The target was a transcriptional regulator of the XRE family from Burkholderiales; the sequence used may represent a single domain of the protein. Its site of interest was a largely helical surface that included a short loop and carried basic, polar and nonpolar side chains.

Target sequence: MRHSYEFISTAATDAAKRLGERIRTARKARQLTLTQLEHQCRIHRATLGRLEKGDPNVTFAVILSVLEALGELSELELILSRPEVPKHKRETPAIELDTDF

The starting binder was a helical minibinder of 78 residues, for which no reliable placement on the target was predicted.

Starting sequence: GPGPSKKEILEFYLSIAEELKKKVSSSEDKAIAQEAMEKADDAINAAEAGEELDDEGFFFLSLFILGVIYYLYKRRKQ

Computed backbone of the complex, before any changes:
């Protein structure tokens, strides 16, 4: 019996799909085939293919390993980089401040 | 008897194109090799997902990849 998919919002599913597409783009930009990425990260190519299609059931460990193989592991440190500041209280964009002179 | 699957043939093409990419010197020839490798890889991944090319699609993709392999073979360093 499959489960977990029934509890993910459409917005979360769309975000997973966008992440998968970005991973595929980053891999191709580095001129890597899925066969080569499988070798580098030791994750079966079928799982890597599911990740690139936005399958939300891939493990977090798969995501970590792929980001590391692409040299993008530091991107995780940008997630909630200011956890103490809720999004609605963050600074306005610099462009908007410049126009307020 | 049973011959190699479309996927197995594409894996063979990919391996040859990858080796030839190492043996050509110009960036243009390397890019041509990379394109053939990526098309083979995409078709292999589609086959893994149950979306294998039909015979006609496989025939035309094979013509393209084999043409690239022949071209690169003629341009390789000895």
């Amino acid at each position: 019996m499959r489960h977990s998919y029934e509890f993910i919002s459409t917005a979360a599913t769309d975000a997973a799909k966008r992440l998968g597409e970005r991973i595929r783009t980053a891999r191709k930009a580095r001129q890597l085939t899925l066969t080569q990425l499988e070798h580098q990260c030791r994750i079966h190519r079928a799982t890597l293919g599911r990740l690139e299609k936005g399958d939300p059931n891939v493990t977090f460990a798969v995501i970590l390993s792929v980001l590391e193989a692409l040299g993008e592991l530091s991107e995780l440190e940008l997630i909630l980089s200011r956890p103490e500041v809720p999004k609605h209280k963050r600074e306005t964009p610099a462009i908007e401040l410049d126009t307020d002179f | 008897g049973p011959g190699p699957s479309k996927k197995e043939i594409l894996e063979f093409y990919l391996s040859i194109a990858e080796e030839l990419k190492k043996k050509v010197s110009s960036s243009e020839d390397k890019a041509i090799a990379q394109e053939a490798m990526e098309k083979a890889d995409d078709a292999i991944n589609a086959a893994e997902a149950g979306e294998e090319l039909d015979d006609e699609g496989f025939f035309f993709l094979s013509l393209f990849i084999l043409g690239v392999i022949y071209y690169l073979y003629k341009r390789r360093k000895q």

All structures and binding outcomes described here were predicted by computation, and none was measured. Each variant was built on the best design available at that point, termed the current lead, and compared with it. Substitutions always refer to the binder.

The first variant, D41Q in helix 2, was predicted to be damaging. It exchanged a short, negatively charged side chain for a longer, neutral amide. Neither design had a dependable position on the target, so the decline could not be traced to a contact. The starting design remained the current lead.

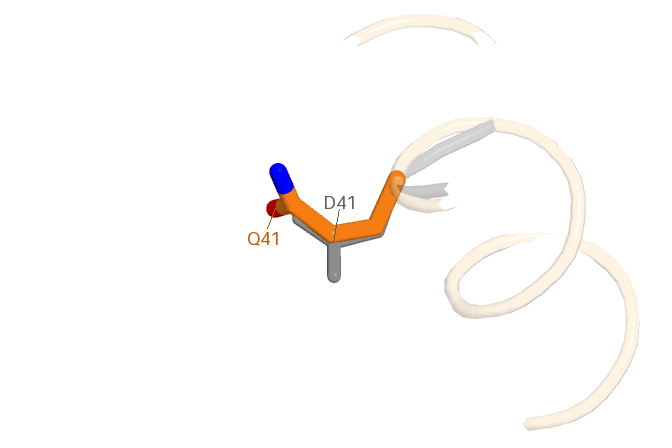
D41Q with the old binder overlaid on the new pose, showing the old side chain in gray and the new one in orange; target residues, blue in these close-ups, are too distant to be drawn. These views use one predicted model apiece and draw its polar contacts as dashes; only those that persist from model to model count as bonds in the text.

With L14A and E18K in helix 1 and D41E in helix 2, computed binding went down. Together they shrank a hydrophobic side chain, reversed a charge and lengthened an acid. The binding mode was still unresolved and the effects could not be separated. None of these substitutions was kept.

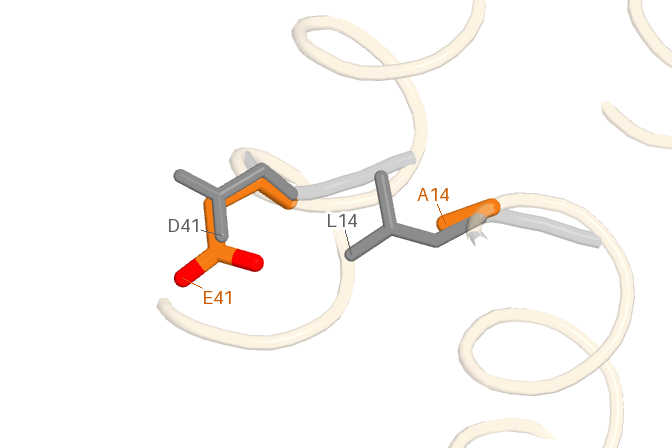
D41E and L14A with the old binder overlaid on the new pose, and no target residue near enough to be drawn.

K21R, in helix 1, was predicted to be tolerated, with no appreciable change in either direction. Arginine preserved the positive charge of lysine, and the complex stayed as ill-defined as before. The current lead retained its lysine.

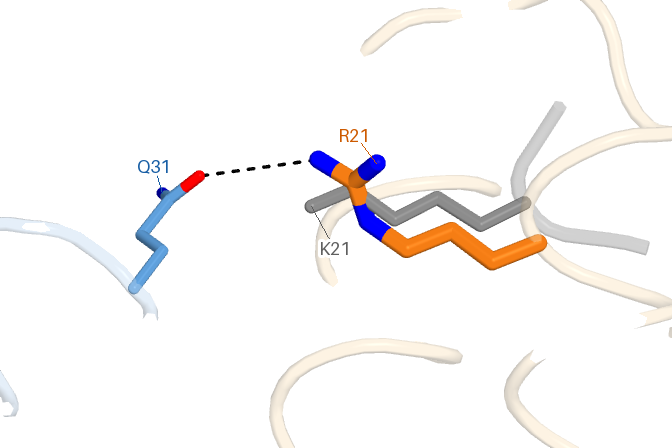
K21R shown with target Q31.

Computed binding stayed about level when A49E was introduced into helix 2. The added carboxylate did not settle the binder into a definite position, and the substitution was not carried forward.

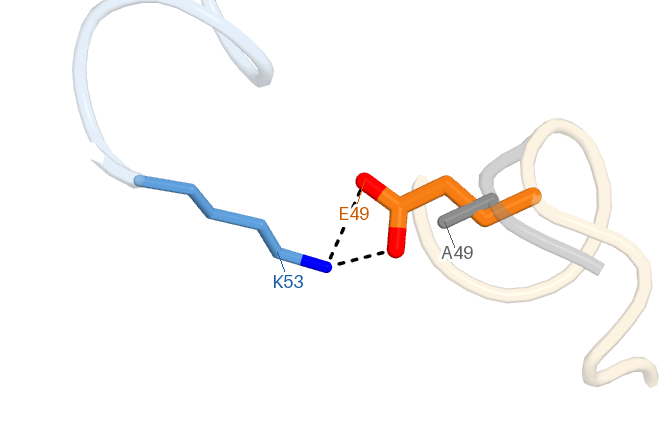
A49E shown with target K53.

The substitution D41T sent computed binding down. Threonine is short, like aspartate, but is uncharged and branched near the backbone. Without a trustworthy model of either complex, the contacts offered no explanation, and binder D41 stayed in place.

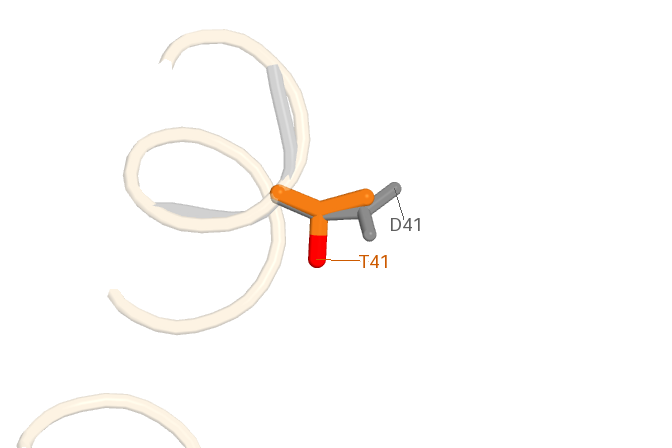
D41T with the old binder overlaid on the new pose, and no target residue within drawing range.

Reversing the charge at binder position 21 with K21E was predicted to be damaging. Since arginine had been tolerated there, a positive charge may have suited the position better than a negative one, although no interface was defined well enough to support that inference. The starting design was still the current lead.

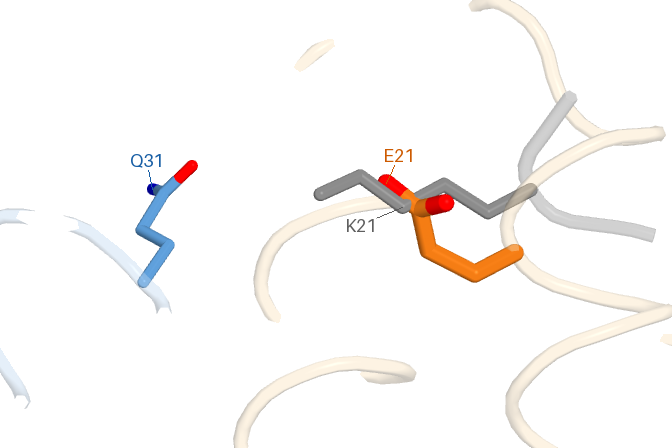
K21E shown with target Q31.

For E38F, in helix 2, computed binding went up sharply. The glutamate design had lacked a settled orientation, whereas the new one docked with its phenylalanine against target K28, Q31 and L32, where a helix runs into the loop. Leucine and the methylene groups of lysine and glutamine can together offer a nonpolar surface. The aromatic ring probably anchored the binder by covering this surface, which a carboxylate is poorly suited to do. This variant became the current lead.

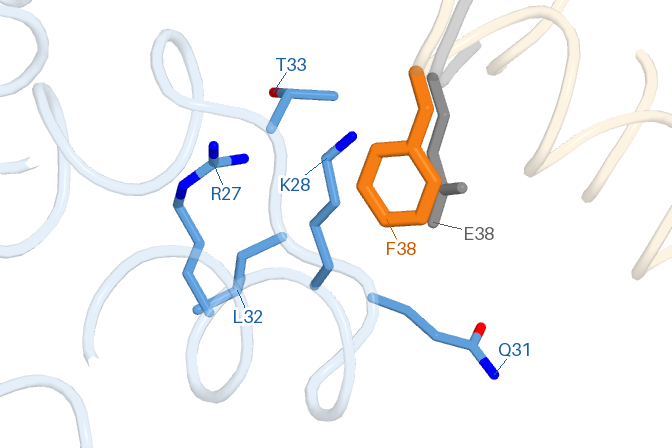
E38F shown with target R27, K28, Q31, L32 and T33.

The combination of E8D in helix 1, E48D in helix 2 and Y70G in helix 3 was predicted to be advantageous. Binder E48 had both lain against target R45 and formed a salt bridge with it, and the shorter D48 kept only the salt bridge. Binder positions 8 and 70 had no persistent contact with the target before or after. The contacts therefore did not account for the gain, and no single substitution could be credited. All three passed into the current lead.

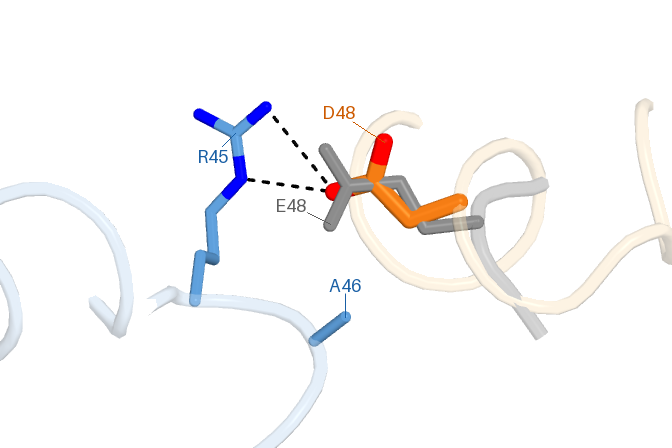
E48D shown with target R45 and A46.

Computed binding went down steeply in a variant carrying M37I, D41E and D48I, all in helix 2. In the current lead, binder M37 rested on target T33, and binder D48 paired with target R45. Binder D41 sat against target T33 and L34, hydrogen bonding to the backbone of L34 and T35 and to the T35 side chain. The variant could no longer be placed reliably. Isoleucine could not supply the salt bridge, and a longer acid may have fitted poorly against the backbone, but the share of each substitution was unknown. The current lead was unchanged.

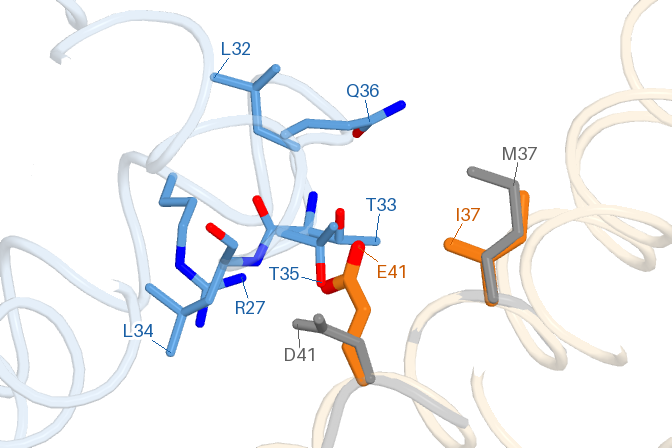
D41E and M37I with the variant overlaid on the earlier design's pose, shown with target R27, L32, T33, L34, T35 and Q36.

E11W and K21H in helix 1, together with N45Y in helix 2, were predicted to be severely damaging. Binder E11 had formed a salt bridge with target R45, and binder K21 a hydrogen bond with target Q31. Binder N45 had touched target L34 and R45 and hydrogen bonded to the latter. With aromatic side chains at all three positions, no well-defined complex was obtained. Lost polar pairings and added bulk were both plausible causes, and the variant was discarded.

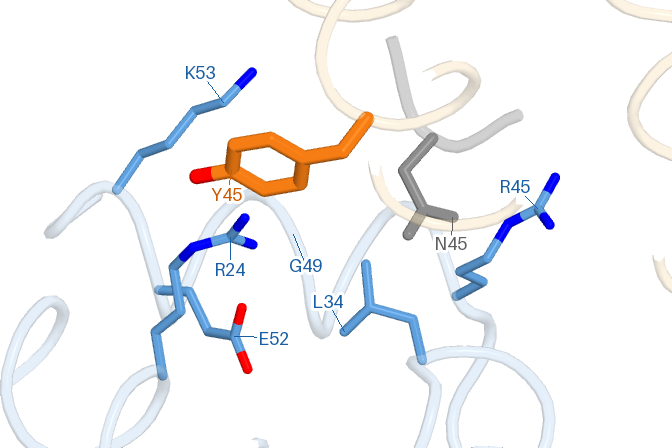
N45Y shown with target R24, L34, R45, G49, E52 and K53.

N45D on its own drove computed binding up by a wide margin. The aspartate stayed against target L34, gave up the contacts that asparagine had made with target R45, and formed a salt bridge with target K53. Elsewhere, binder E51 lost its own salt bridge with that lysine, while binder F38 regained contact with target L32 and binder D48 came to rest on target A46. Aspartate is nearly the same shape as asparagine, so the benefit probably came from placing a negative charge in a basic region without adding bulk. The variant was adopted as the current lead.

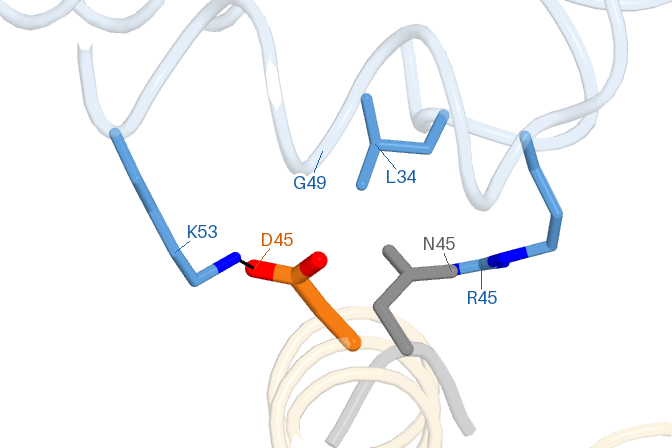
N45D shown with target L34, R45, G49 and K53.

When D41E was tested alone, it was predicted to be highly damaging. In the current lead, binder D41 formed salt bridges with target R27 and R45 and lay against target T33 and L34. It also hydrogen bonded to the backbone of target L34, and a further hydrogen bond, involving backbone, linked it to target R45. Glutamate kept the charge and added only a methylene group, yet the binder lost its defined position. This suggested that the carboxylate had to be held at just the right distance from the helix. Aspartate was retained.

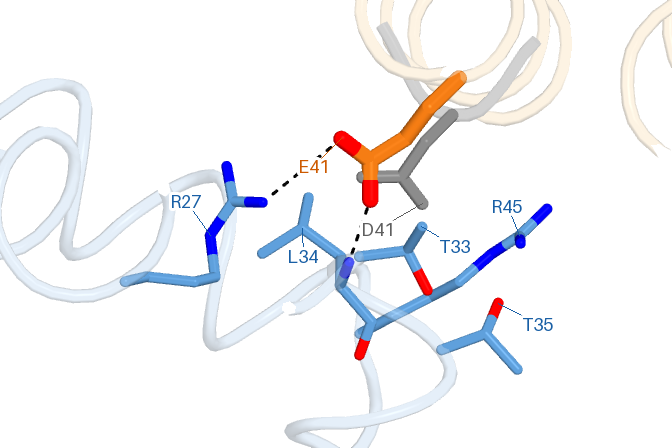
D41E shown with target R27, T33, L34, T35 and R45.

Computed binding went down with F38M. Methionine touched the same target residues as phenylalanine had: K28, Q31, L32 and T33. Other contacts shifted, however. Binder E18 and K21 lost their hydrogen bonds to target Q36 and Q31, respectively, and binder D48 left target A46. Binder Q34 gained a hydrogen bond to target Q36, and binder D45 gained a salt bridge with target R24 but also came near the like charge of target E52. A flexible chain may have covered the patch and fixed the binder's orientation less well than a flat, rigid ring. The current lead kept F38.

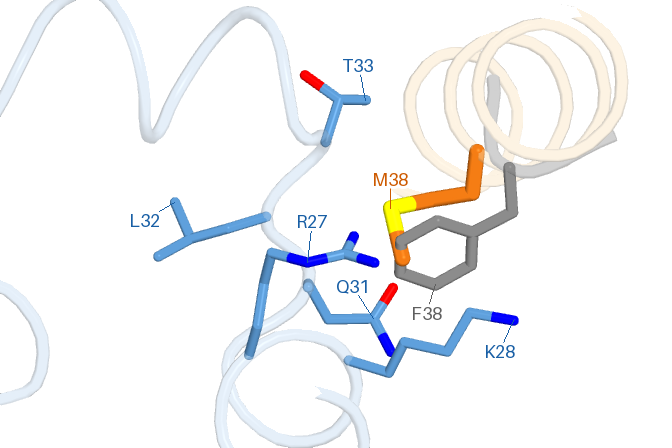
F38M shown with target R27, K28, Q31, L32 and T33.

The substitution D41N was predicted to be strongly damaging. Asparagine matched aspartate in size, but could not form the salt bridges with target R27 and R45, and it replaced an acceptor oxygen with a hydrogen bond donor. No credible docking remained. Taken with the results for glutamate, glutamine and threonine, this implied that the position needed both short reach and negative charge. The variant was not kept.

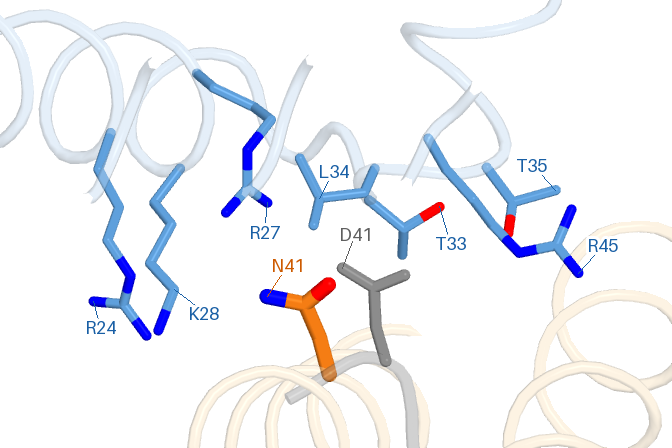
D41N shown with target R24, R27, K28, T33, L34, T35 and R45.

Combining Q34Y, D41Q and I44Q in helix 2 brought computed binding far down. Binder Q34 had lain against target Q31 and hydrogen bonded to its backbone, binder I44 had leaned on target R45, and binder D41 had held the polar network around target R27, L34 and R45. The variant had no dependable binding mode. Losing the aspartate may have been sufficient, given the single substitutions at that position, so little could be concluded about Q34Y or I44Q. The current lead stood.

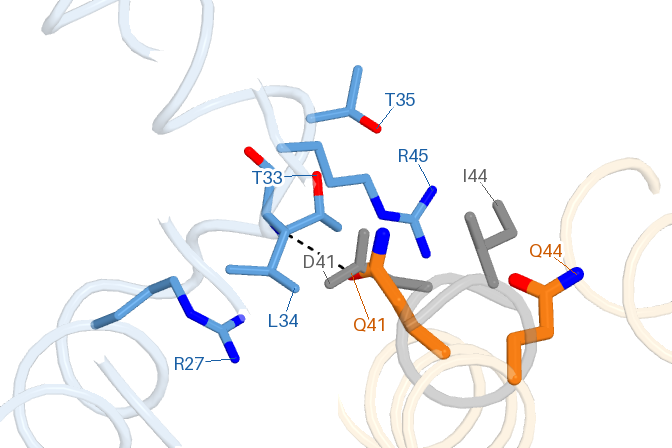
D41Q and I44Q shown with target R27, T33, L34, T35 and R45.

With D42E, also in helix 2, computed binding went down. Glutamate preserved the salt bridges that aspartate had made with target R24 and K28, but binder F38 lost contact with target L32. The longer side chain may have nudged the helix and loosened the seating of the nearby ring. Binder D42 was retained.

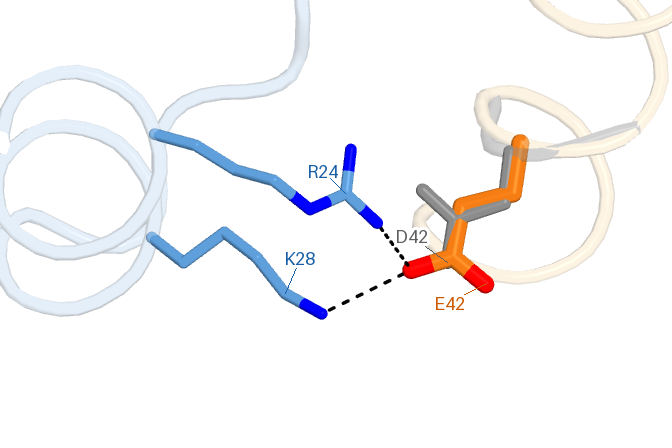
D42E shown with target R24 and K28.

The best design overall was thus the lead established by N45D, which differed from the start by E8D, E38F, N45D, E48D and Y70G. Its computed binding was far above that of the starting design, and its interface was predicted with confidence.

Final sequence: GPGPSKKDILEFYLSIAEELKKKVSSSEDKAIAQEAMFKADDAIDAADAGEELDDEGFFFLSLFILGVIGYLYKRRKQ

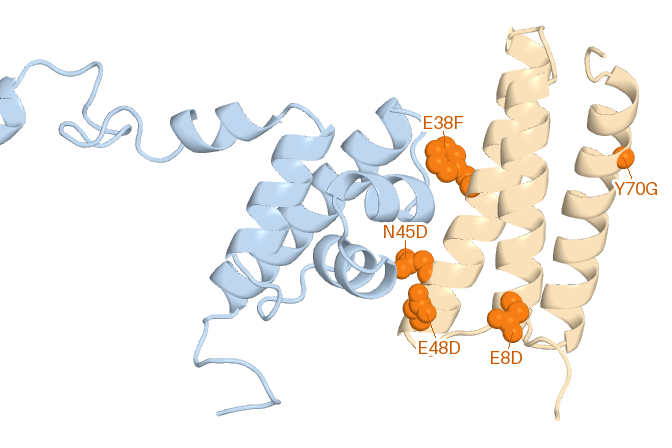
The whole final complex, with the target in pale blue, the binder in pale orange and the side chains that differ from the start as orange spheres.

Taken together, the predictions favored a binder whose helix 2 presented an aromatic anchor beside a run of short acidic side chains. At binder position 38, phenylalanine covered target K28, Q31, L32 and T33, and was preferred to methionine and, by much more, to glutamate. Binder position 41 called specifically for aspartate, which engaged target R27 and R45 and the backbone of L34. Aspartate was also favored at binder position 42, facing target R24 and K28, and at position 45, facing target L34 and K53. Binder D48 paired with target R45, although its advantage over glutamate was never isolated.

Around this core, binder M37 and I44 provided nonpolar contact with target T33 and R45, respectively, while binder K21 and Q34 hydrogen bonded to target Q31 and binder E18 to target Q36. The preferences at these supporting positions were less well established. The predictions argued against lengthening the acids at binder positions 41 and 42, leaving position 41 or 45 uncharged, placing an acid at position 21, or giving up the ring at position 38. On this basic surface, the models favored negative charge most clearly when it came on a side chain of the right length.